The target is a GRAM domain-containing protein from Eubacteriales.

Target sequence: MKKNLFIVSFCYHGLLGGDIIADDNAITYKTGKLTIPANLRNLEMKYTDIAGITEDRALFLPAVTIHMRSGESYKFVVFFARKRFCELLRSHGVM

Starting nanobody, numbered sequentially: QVQLQESGGGLVQAGGSLRLSCAASGRTFSSLNMGWFRQAPGKEREFVATIISFNGRAYYTDSVKGRFTISRDNAKNTVYLQMNSLKPDDTAVYYCAANDGGVFGYKDQEDYDYWGQGTQVTVSS

Structure prediction before any mutation:
Amino acid sequence: MKKNLFIVSFCYHGLLGGDIIADDNAITYKTGKLTIPANLRNLEMKYTDIAGITEDRALFLPAVTIHMRSGESYKFVVFFARKRFCELLRSHGVM
Amino acid sequence: QVQLQESGGGLVQAGGSLRLSCAASGRTFSSLNMGWFRQAPGKEREFVATIISFNGRAYYTDSVKGRFTISRDNAKNTVYLQMNSLKPDDTAVYYCAANDGGVFGYKDQEDYDYWGQGTQVTVSS
Repeated sequence: MKKNLFIVSFCYHGLLGGDIIADDNAITYKTGKLTIPANLRNLEMKYTDIAGITEDRALFLPAVTIHMRSGESYKFVVFFARKRFCELLRSHGVM
Repeated sequence: QVQLQESGGGLVQAGGSLRLSCAASGRTFSSLNMGWFRQAPGKEREFVATIISFNGRAYYTDSVKGRFTISRDNAKNTVYLQMNSLKPDDTAVYYCAANDGGVFGYKDQEDYDYWGQGTQVTVSS
């Protein structure tokens, strides 16, 4: 049972499947897809660098947008356990 | 479907000021990240400023910090660029741009989904 692993799709000119892994300091999106820039294939988002989140939809799929303090944002479809994903972020001070 | 229309460009003396406006039509202006780019003759289009819909925070390219201010009025579906202390190097066509989802890095043209037609700003010495 992987409480810290979330199956997601990154909304980057389409949906790019991968995983988000949460640890004590960050969430990290990882994908094996080579059709995405190298800096986004292993995307670390430290909790202290996250300005907040927005829950919304990509078409009819549940999604979360991660807003970085530096101004970037990243949108992920969270196929399972979006509520638990958002609660995990809130437990680390992300609102 | 968003349409963007710039206005407020013109000819101004160095040291002067101009305010550009970008009116947006279509859906959900308040959720759009809005930005300004500029393109001088013979050069690539470059990032100038952006304002983030999530928290209203603004980001600027270094050469305009302290001189330019981006702001938005969600009631009027309009973003503004106040340009003070203008220099001849600021001469360019200024483009309004918008992004409404996905990856948004704000500095790259490829991050913006919608573009205006541009408005000319000419700063004479």

Every structure and binding effect here is computed, not measured.

## Mutant 1

Would you call Arg57His/Tyr106Glu a gain or a loss for binding?

Prediction: Seemingly a loss, so the starting design remains the running best. Before the edits, Arg57 in CDR2 grazes target Arg69, while Tyr106 in CDR3 lies against target Gly71 and hydrogen-bonds to the target's Ser70 backbone. The mutant cannot be placed reliably, so the cause is uncertain, though glutamate near target Glu72 might be repelled.

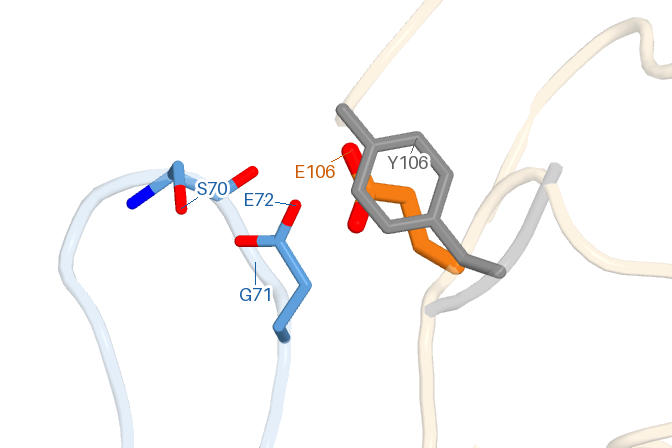
Tyr106Glu beside target Ser70, Gly71 and Glu72, with the old side chain gray, the new one orange and target residues blue. The close-ups each come from a single predicted structure, whose polar contacts are dashed; the text follows the consensus of the predictions, so the two can differ.

## Mutant 2

Can you tell whether Gly105Asn/Tyr106Phe improves or worsens binding?

Prediction: Neither; it looks neutral, and is not kept. Asn105 rests against target Glu72, which glycine only brushed. Phe106 still covers target Gly71 but lacks the hydroxyl that bonded to Ser70. The ring may matter more than the hydroxyl, or the edits may offset each other.

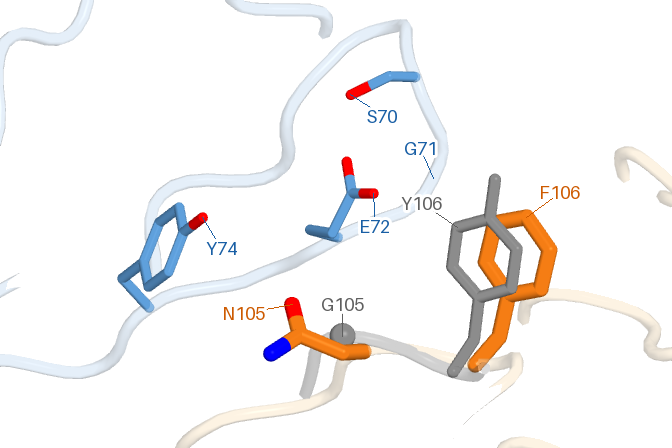
Gly105Asn/Tyr106Phe with target Ser70, Gly71, Glu72 and Tyr74.

## Mutant 3

Does Gly105Arg hurt or help binding?

Prediction: It helps greatly, and becomes the running best. Arginine lies along target Glu72, where glycine offered almost nothing, and binder Tyr106 now meets Glu72 too. A long, positive side chain plausibly suits this acidic spot, although no salt bridge is evident.

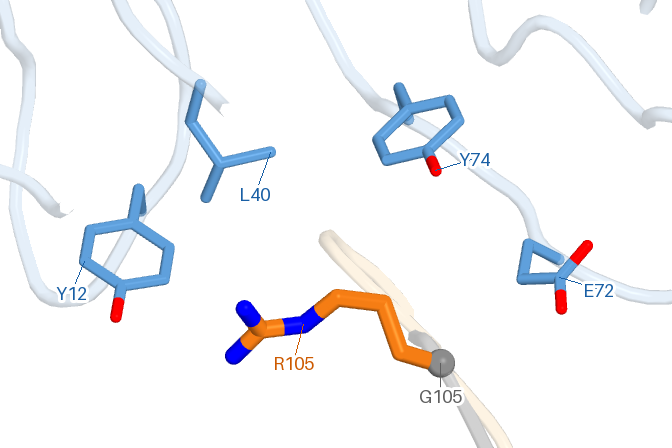
Gly105Arg with target Tyr12, Leu40, Glu72 and Tyr74.

## Mutant 4

Is Ile52Leu/Tyr106Ser a gain or a loss for binding?

Prediction: Seemingly a large loss, and both edits are dropped. In CDR2, Leu52 meets target Gly71 as isoleucine did. Ser106 only skims Gly71, giving up tyrosine's contact with target Glu72 and its bond to Ser70. The missing ring is the likelier cause, since serine covers little surface.

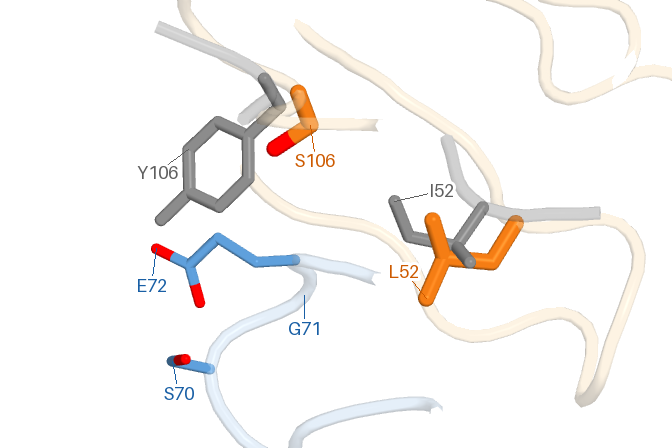
Ile52Leu/Tyr106Ser with target Ser70, Gly71 and Glu72.

## Mutant 5

Can you tell whether Gly101Met/Val103Ser improves or worsens binding?

Prediction: It improves it, and this pair of CDR3 edits joins the running best. Met101, like glycine, makes no lasting contact. Ser103 keeps valine's contacts with target Phe10 and Tyr74, leaves Tyr12, and hydrogen-bonds to the target backbone at Cys11 and Lys75. Binder Arg105 now reaches target Leu40 and bonds to Tyr12. A small hydroxyl seems suited to these backbone groups, though neither edit is tested alone.

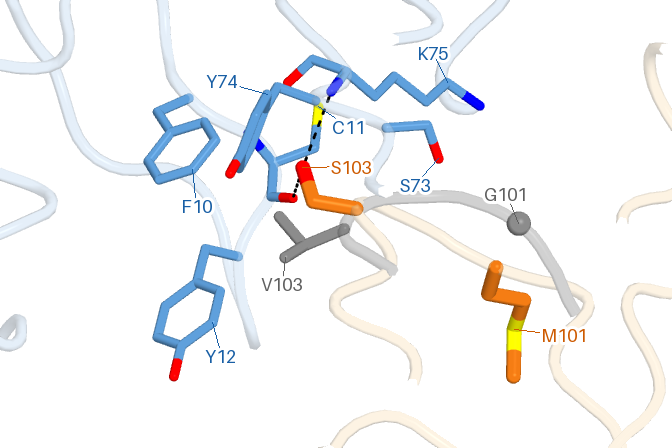
Gly101Met/Val103Ser with target Phe10, Cys11, Tyr12, Tyr74 and Lys75.

## Mutant 6

Does Ser103Ile/Tyr106Gly hurt or help binding?

Prediction: It hurts badly, and is discarded. The edits remove both the hydroxyl by target Cys11 and Lys75 and the ring over target Gly71 and Glu72. No dependable bound arrangement emerges, and either edit could be responsible.

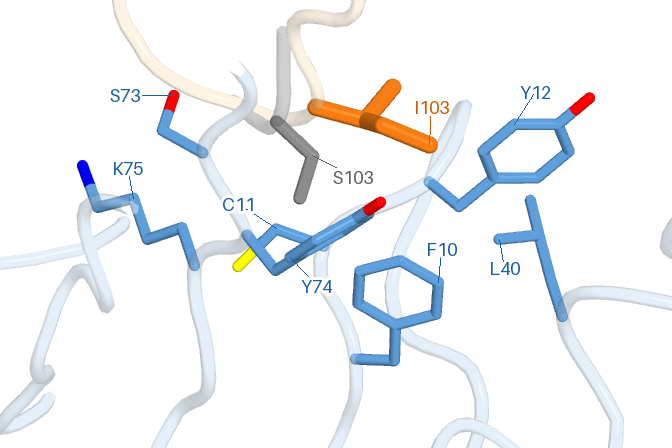
Ser103Ile with target Phe10, Cys11, Tyr74 and Lys75.

## Mutant 7

Would you call Gly102Asn/Arg105Gly a gain or a loss for binding?

Prediction: Seemingly a large loss; the running best stands. Asn102 lacks even glycine's faint contact with target Cys11 and Lys75. Gly105 gives up target Tyr12 and Leu40 and only brushes Glu72, while binder Asp111 loses its hydrogen bond to target His13. Given mutant 3, removing arginine probably explains much of this.

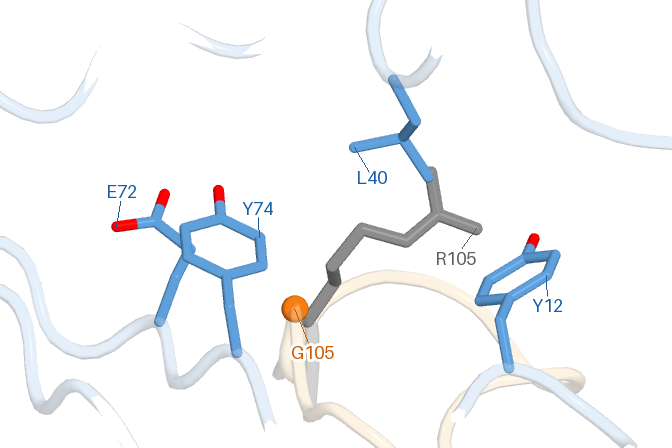
Arg105Gly with target Tyr12, Leu40, Glu72 and Tyr74.

## Mutant 8

Can you tell whether Phe104Ile/Asp111Tyr improves or worsens binding?

Prediction: It improves it, and both CDR3 edits enter the running best. Ile104 keeps the backbone pairing with target Ser73 and now nestles against that residue. Tyr111 trades aspartate's bond to target His13 for contact with Tyr12. Binder Met101 also reaches Tyr12, and Arg105 bonds to target Tyr74.

Some contacts go: binder Phe54 leaves target Ala51, Tyr59 loses its bond to target Arg69, and Ser103 loses its main-chain pairing with target Cys11. Closer packing may outweigh these losses, but the credit cannot be divided between the edits.

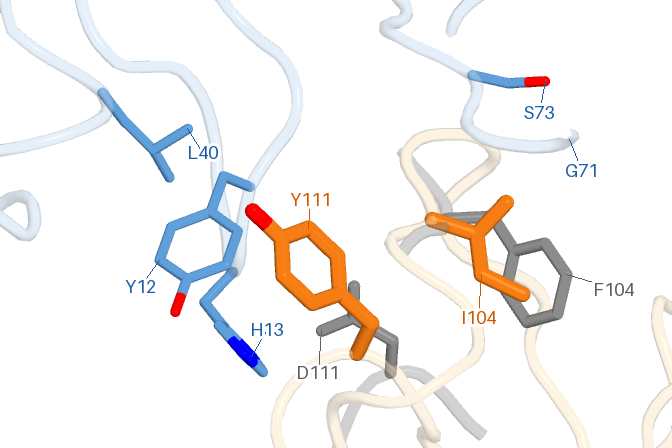
Phe104Ile/Asp111Tyr with target Tyr12, His13 and Ser73.

## Mutant 9

Does Arg57Gln/Ser103Ile hurt or help binding?

Prediction: It hurts badly, and is not kept. Neither residue at binder position 57 holds a contact. Ile103 pairs with the target's Ser73 backbone but loses serine's contact with Phe10 and bonds to Cys11 and Lys75. Binder Ile104 shifts toward target Phe10 and Tyr12, and Arg105 leaves target Glu72. A bulkier residue with no hydroxyl probably pushes the loop out of position.

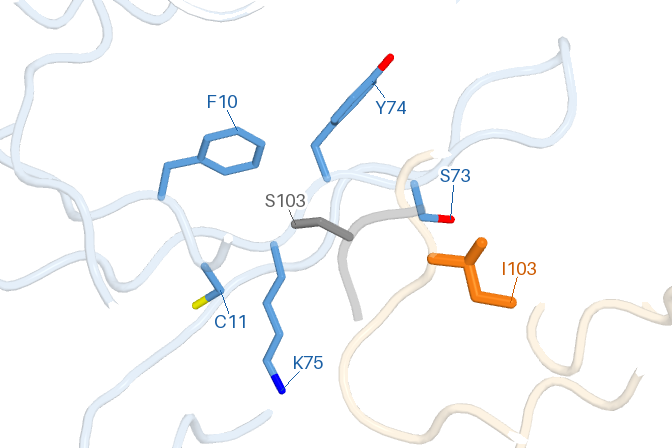
Ser103Ile with target Phe10, Cys11, Ser73 and Lys75.

## Mutant 10

Is Phe54Thr a gain or a loss for binding?

Prediction: Seemingly a large loss, so phenylalanine stays. Its ring in CDR2 covers target Gly52 and His67, whereas threonine meets only the target's own Thr54. Binder Tyr59, Ile104 and Arg105 also lose contacts, suggesting that a broad ring on these strands steadies the wider interface.

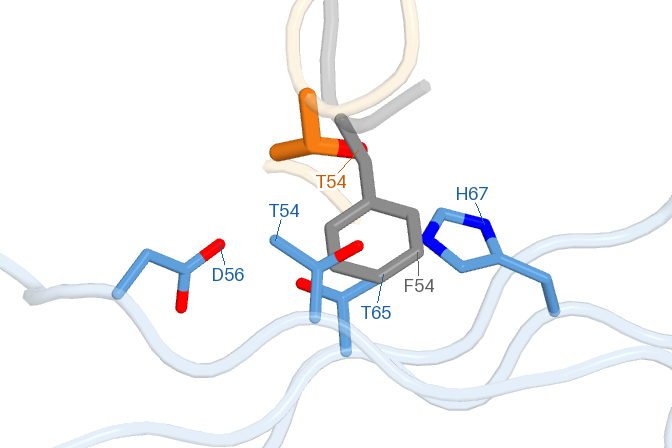
Phe54Thr, with the old binder laid onto the new pose, beside target Thr54, Asp56, Thr65 and His67.

## Mutant 11

Can you tell whether Ser103Val/Tyr111Gly improves or worsens binding?

Prediction: It worsens it sharply, and both edits are dropped. Valine cannot make serine's side-chain bonds to the target backbone, and glycine has no ring to lay against target Tyr12. The mutant has no trustworthy placement. Valine was workable in earlier designs, so losing Tyr111 may contribute.

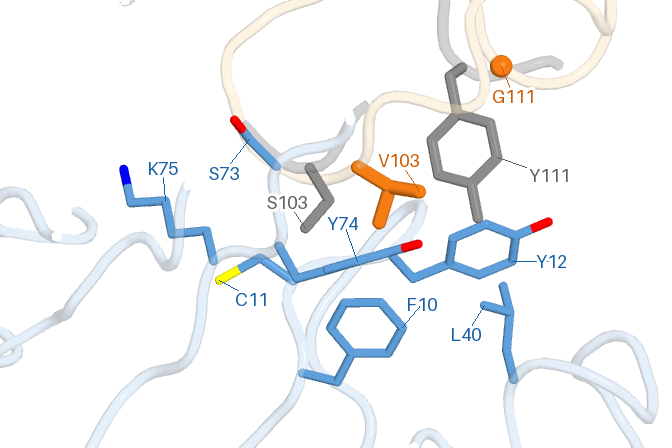
Ser103Val/Tyr111Gly with target Phe10, Cys11, Tyr12 and Lys75.

## Mutant 12

Does Tyr59Ile hurt or help binding?

Prediction: It hurts badly, so tyrosine stays. Tyr59 in CDR2 rests on target Ser70 and Gly71, while isoleucine finds no stable partner. Binder Met101 and Tyr106 also lose target Tyr12 and Glu72, respectively, and new contacts elsewhere do not compensate. A branched side chain seems a poor substitute for a flat ring here.

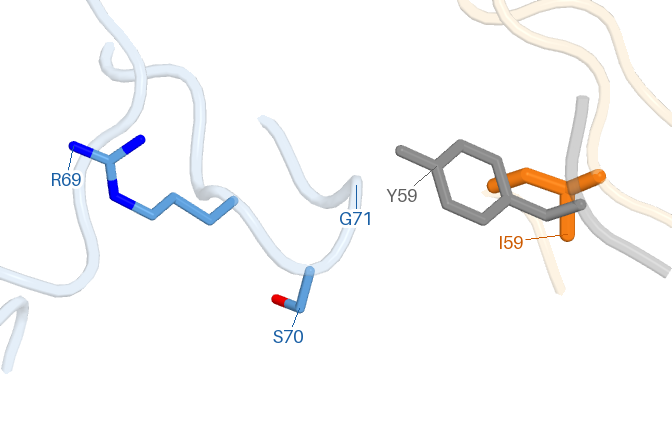
Tyr59Ile with target Arg69, Ser70 and Gly71.

## Mutant 13

Would you call Ile104Pro/Tyr111Phe a gain or a loss for binding?

Prediction: Seemingly a large loss; neither edit is kept. Pro104 meets target Tyr12 and Tyr74 but loses the backbone pairing with Ser73, and binder Ser103 shifts there from target Phe10 and Cys11. Phe111 retains target Tyr12 and adds His13. Proline, rigid and lacking a backbone NH, is the likelier cause.

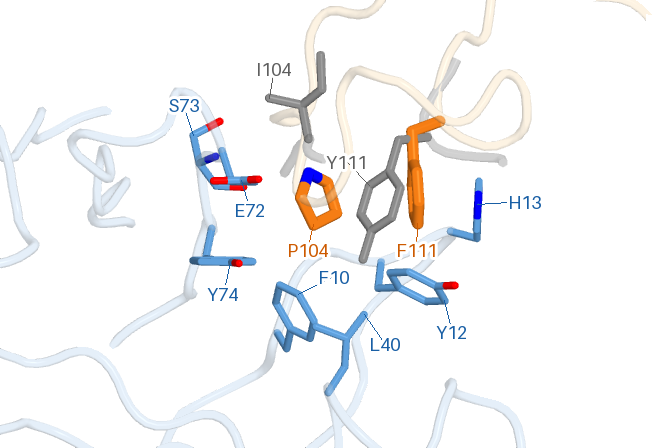
Ile104Pro/Tyr111Phe with target Tyr12, His13, Ser73 and Tyr74.

## Mutant 14

Can you tell whether Tyr106Gly improves or worsens binding?

Prediction: It worsens it sharply, so tyrosine stays. Glycine keeps none of the ring's contact with target Gly71 and Glu72. This lone edit supports what the paired ones suggested: an aromatic ring probably suits the backbone that Gly71 leaves exposed.

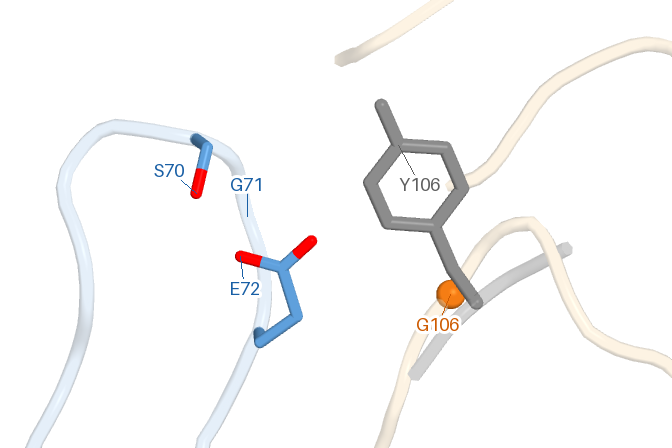
Tyr106Gly with target Ser70, Gly71 and Glu72.

## Mutant 15

Does Tyr59His hurt or help binding?

Prediction: Neither, and the running best is unchanged. Histidine only skims target Ser70 and Gly71, where tyrosine sat closely. The contacts do not explain this tolerance, though histidine, unlike isoleucine, preserves a flat ring.

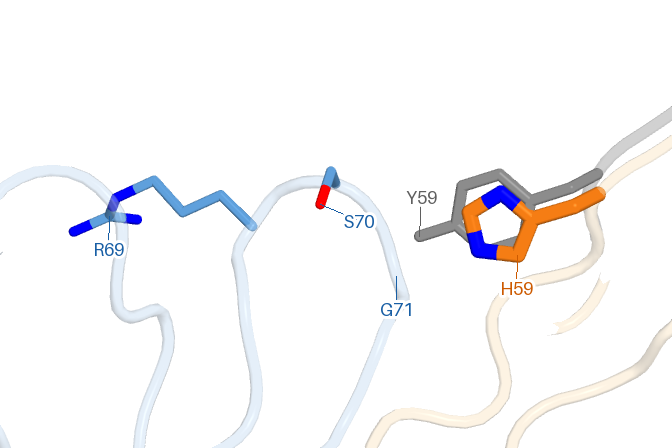
Tyr59His with target Arg69, Ser70 and Gly71.

## Mutant 16

Is Ile52Leu/Gly102Ile a gain or a loss for binding?

Prediction: Seemingly a large loss, and both edits are dropped. Leu52 sits closer to target Gly71. Gly102 grazed target Thr65, Ser73 and Lys75, and isoleucine merely grazes Cys11 and Lys75. Binder Ser103 gains contacts, but Tyr59, Met101 and Tyr106 lose some. The loop may need glycine's flexibility, although Leu52 also appears only in losing mutants.

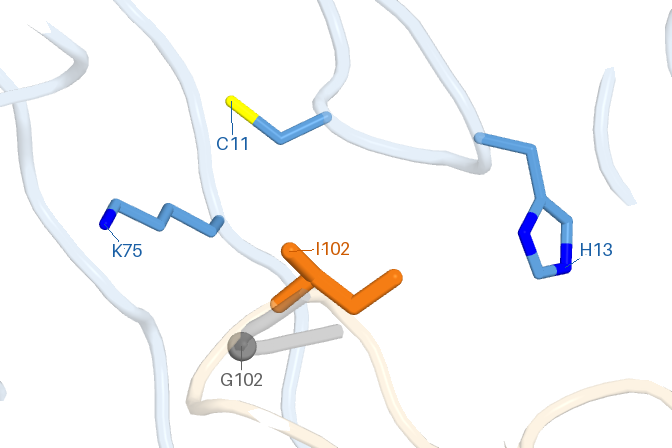
Gly102Ile with target Cys11, His13 and Lys75.

## What this target wants

The best design comes from mutant 8 and carries Gly101Met/Val103Ser/Phe104Ile/Gly105Arg/Asp111Tyr. It is predicted to bind far better than the start, with a confidently modelled interface.

Final sequence: QVQLQESGGGLVQAGGSLRLSCAASGRTFSSLNMGWFRQAPGKEREFVATIISFNGRAYYTDSVKGRFTISRDNAKNTVYLQMNSLKPDDTAVYYCAANDMGSIRYKDQEYYDYWGQGTQVTVSS

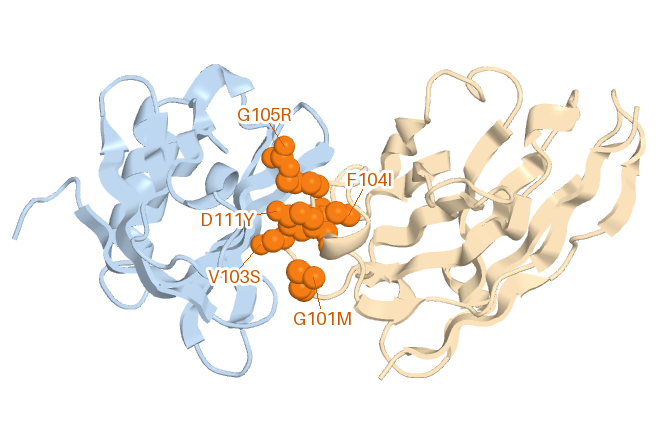
The whole final complex, with the target pale blue, the binder pale orange and side chains that differ from the start as orange spheres.

In CDR3, the predictions favor a small hydroxyl at 103 for the target backbone at Cys11 and Lys75, and a residue at 104, such as isoleucine, that pairs with target Ser73. They favor arginine at 105 against target Glu72 and Tyr74, and an aromatic ring at 106 over target Gly71 and Glu72. Binder Met101, Glu110 and Tyr111 gather around target Tyr12 and His13, though their separate contributions are untested. In CDR2, they favor phenylalanine at 54 over target Gly52 and His67, and tyrosine or histidine at 59 beside target Ser70 and Gly71.

The predictions argue against giving up the rings at binder positions 54, 59 and 106, or the arginine at 105. On evidence from paired edits only, they also discourage replacing Gly102, or placing leucine at 52, isoleucine at 103, proline at 104 or glycine at 111.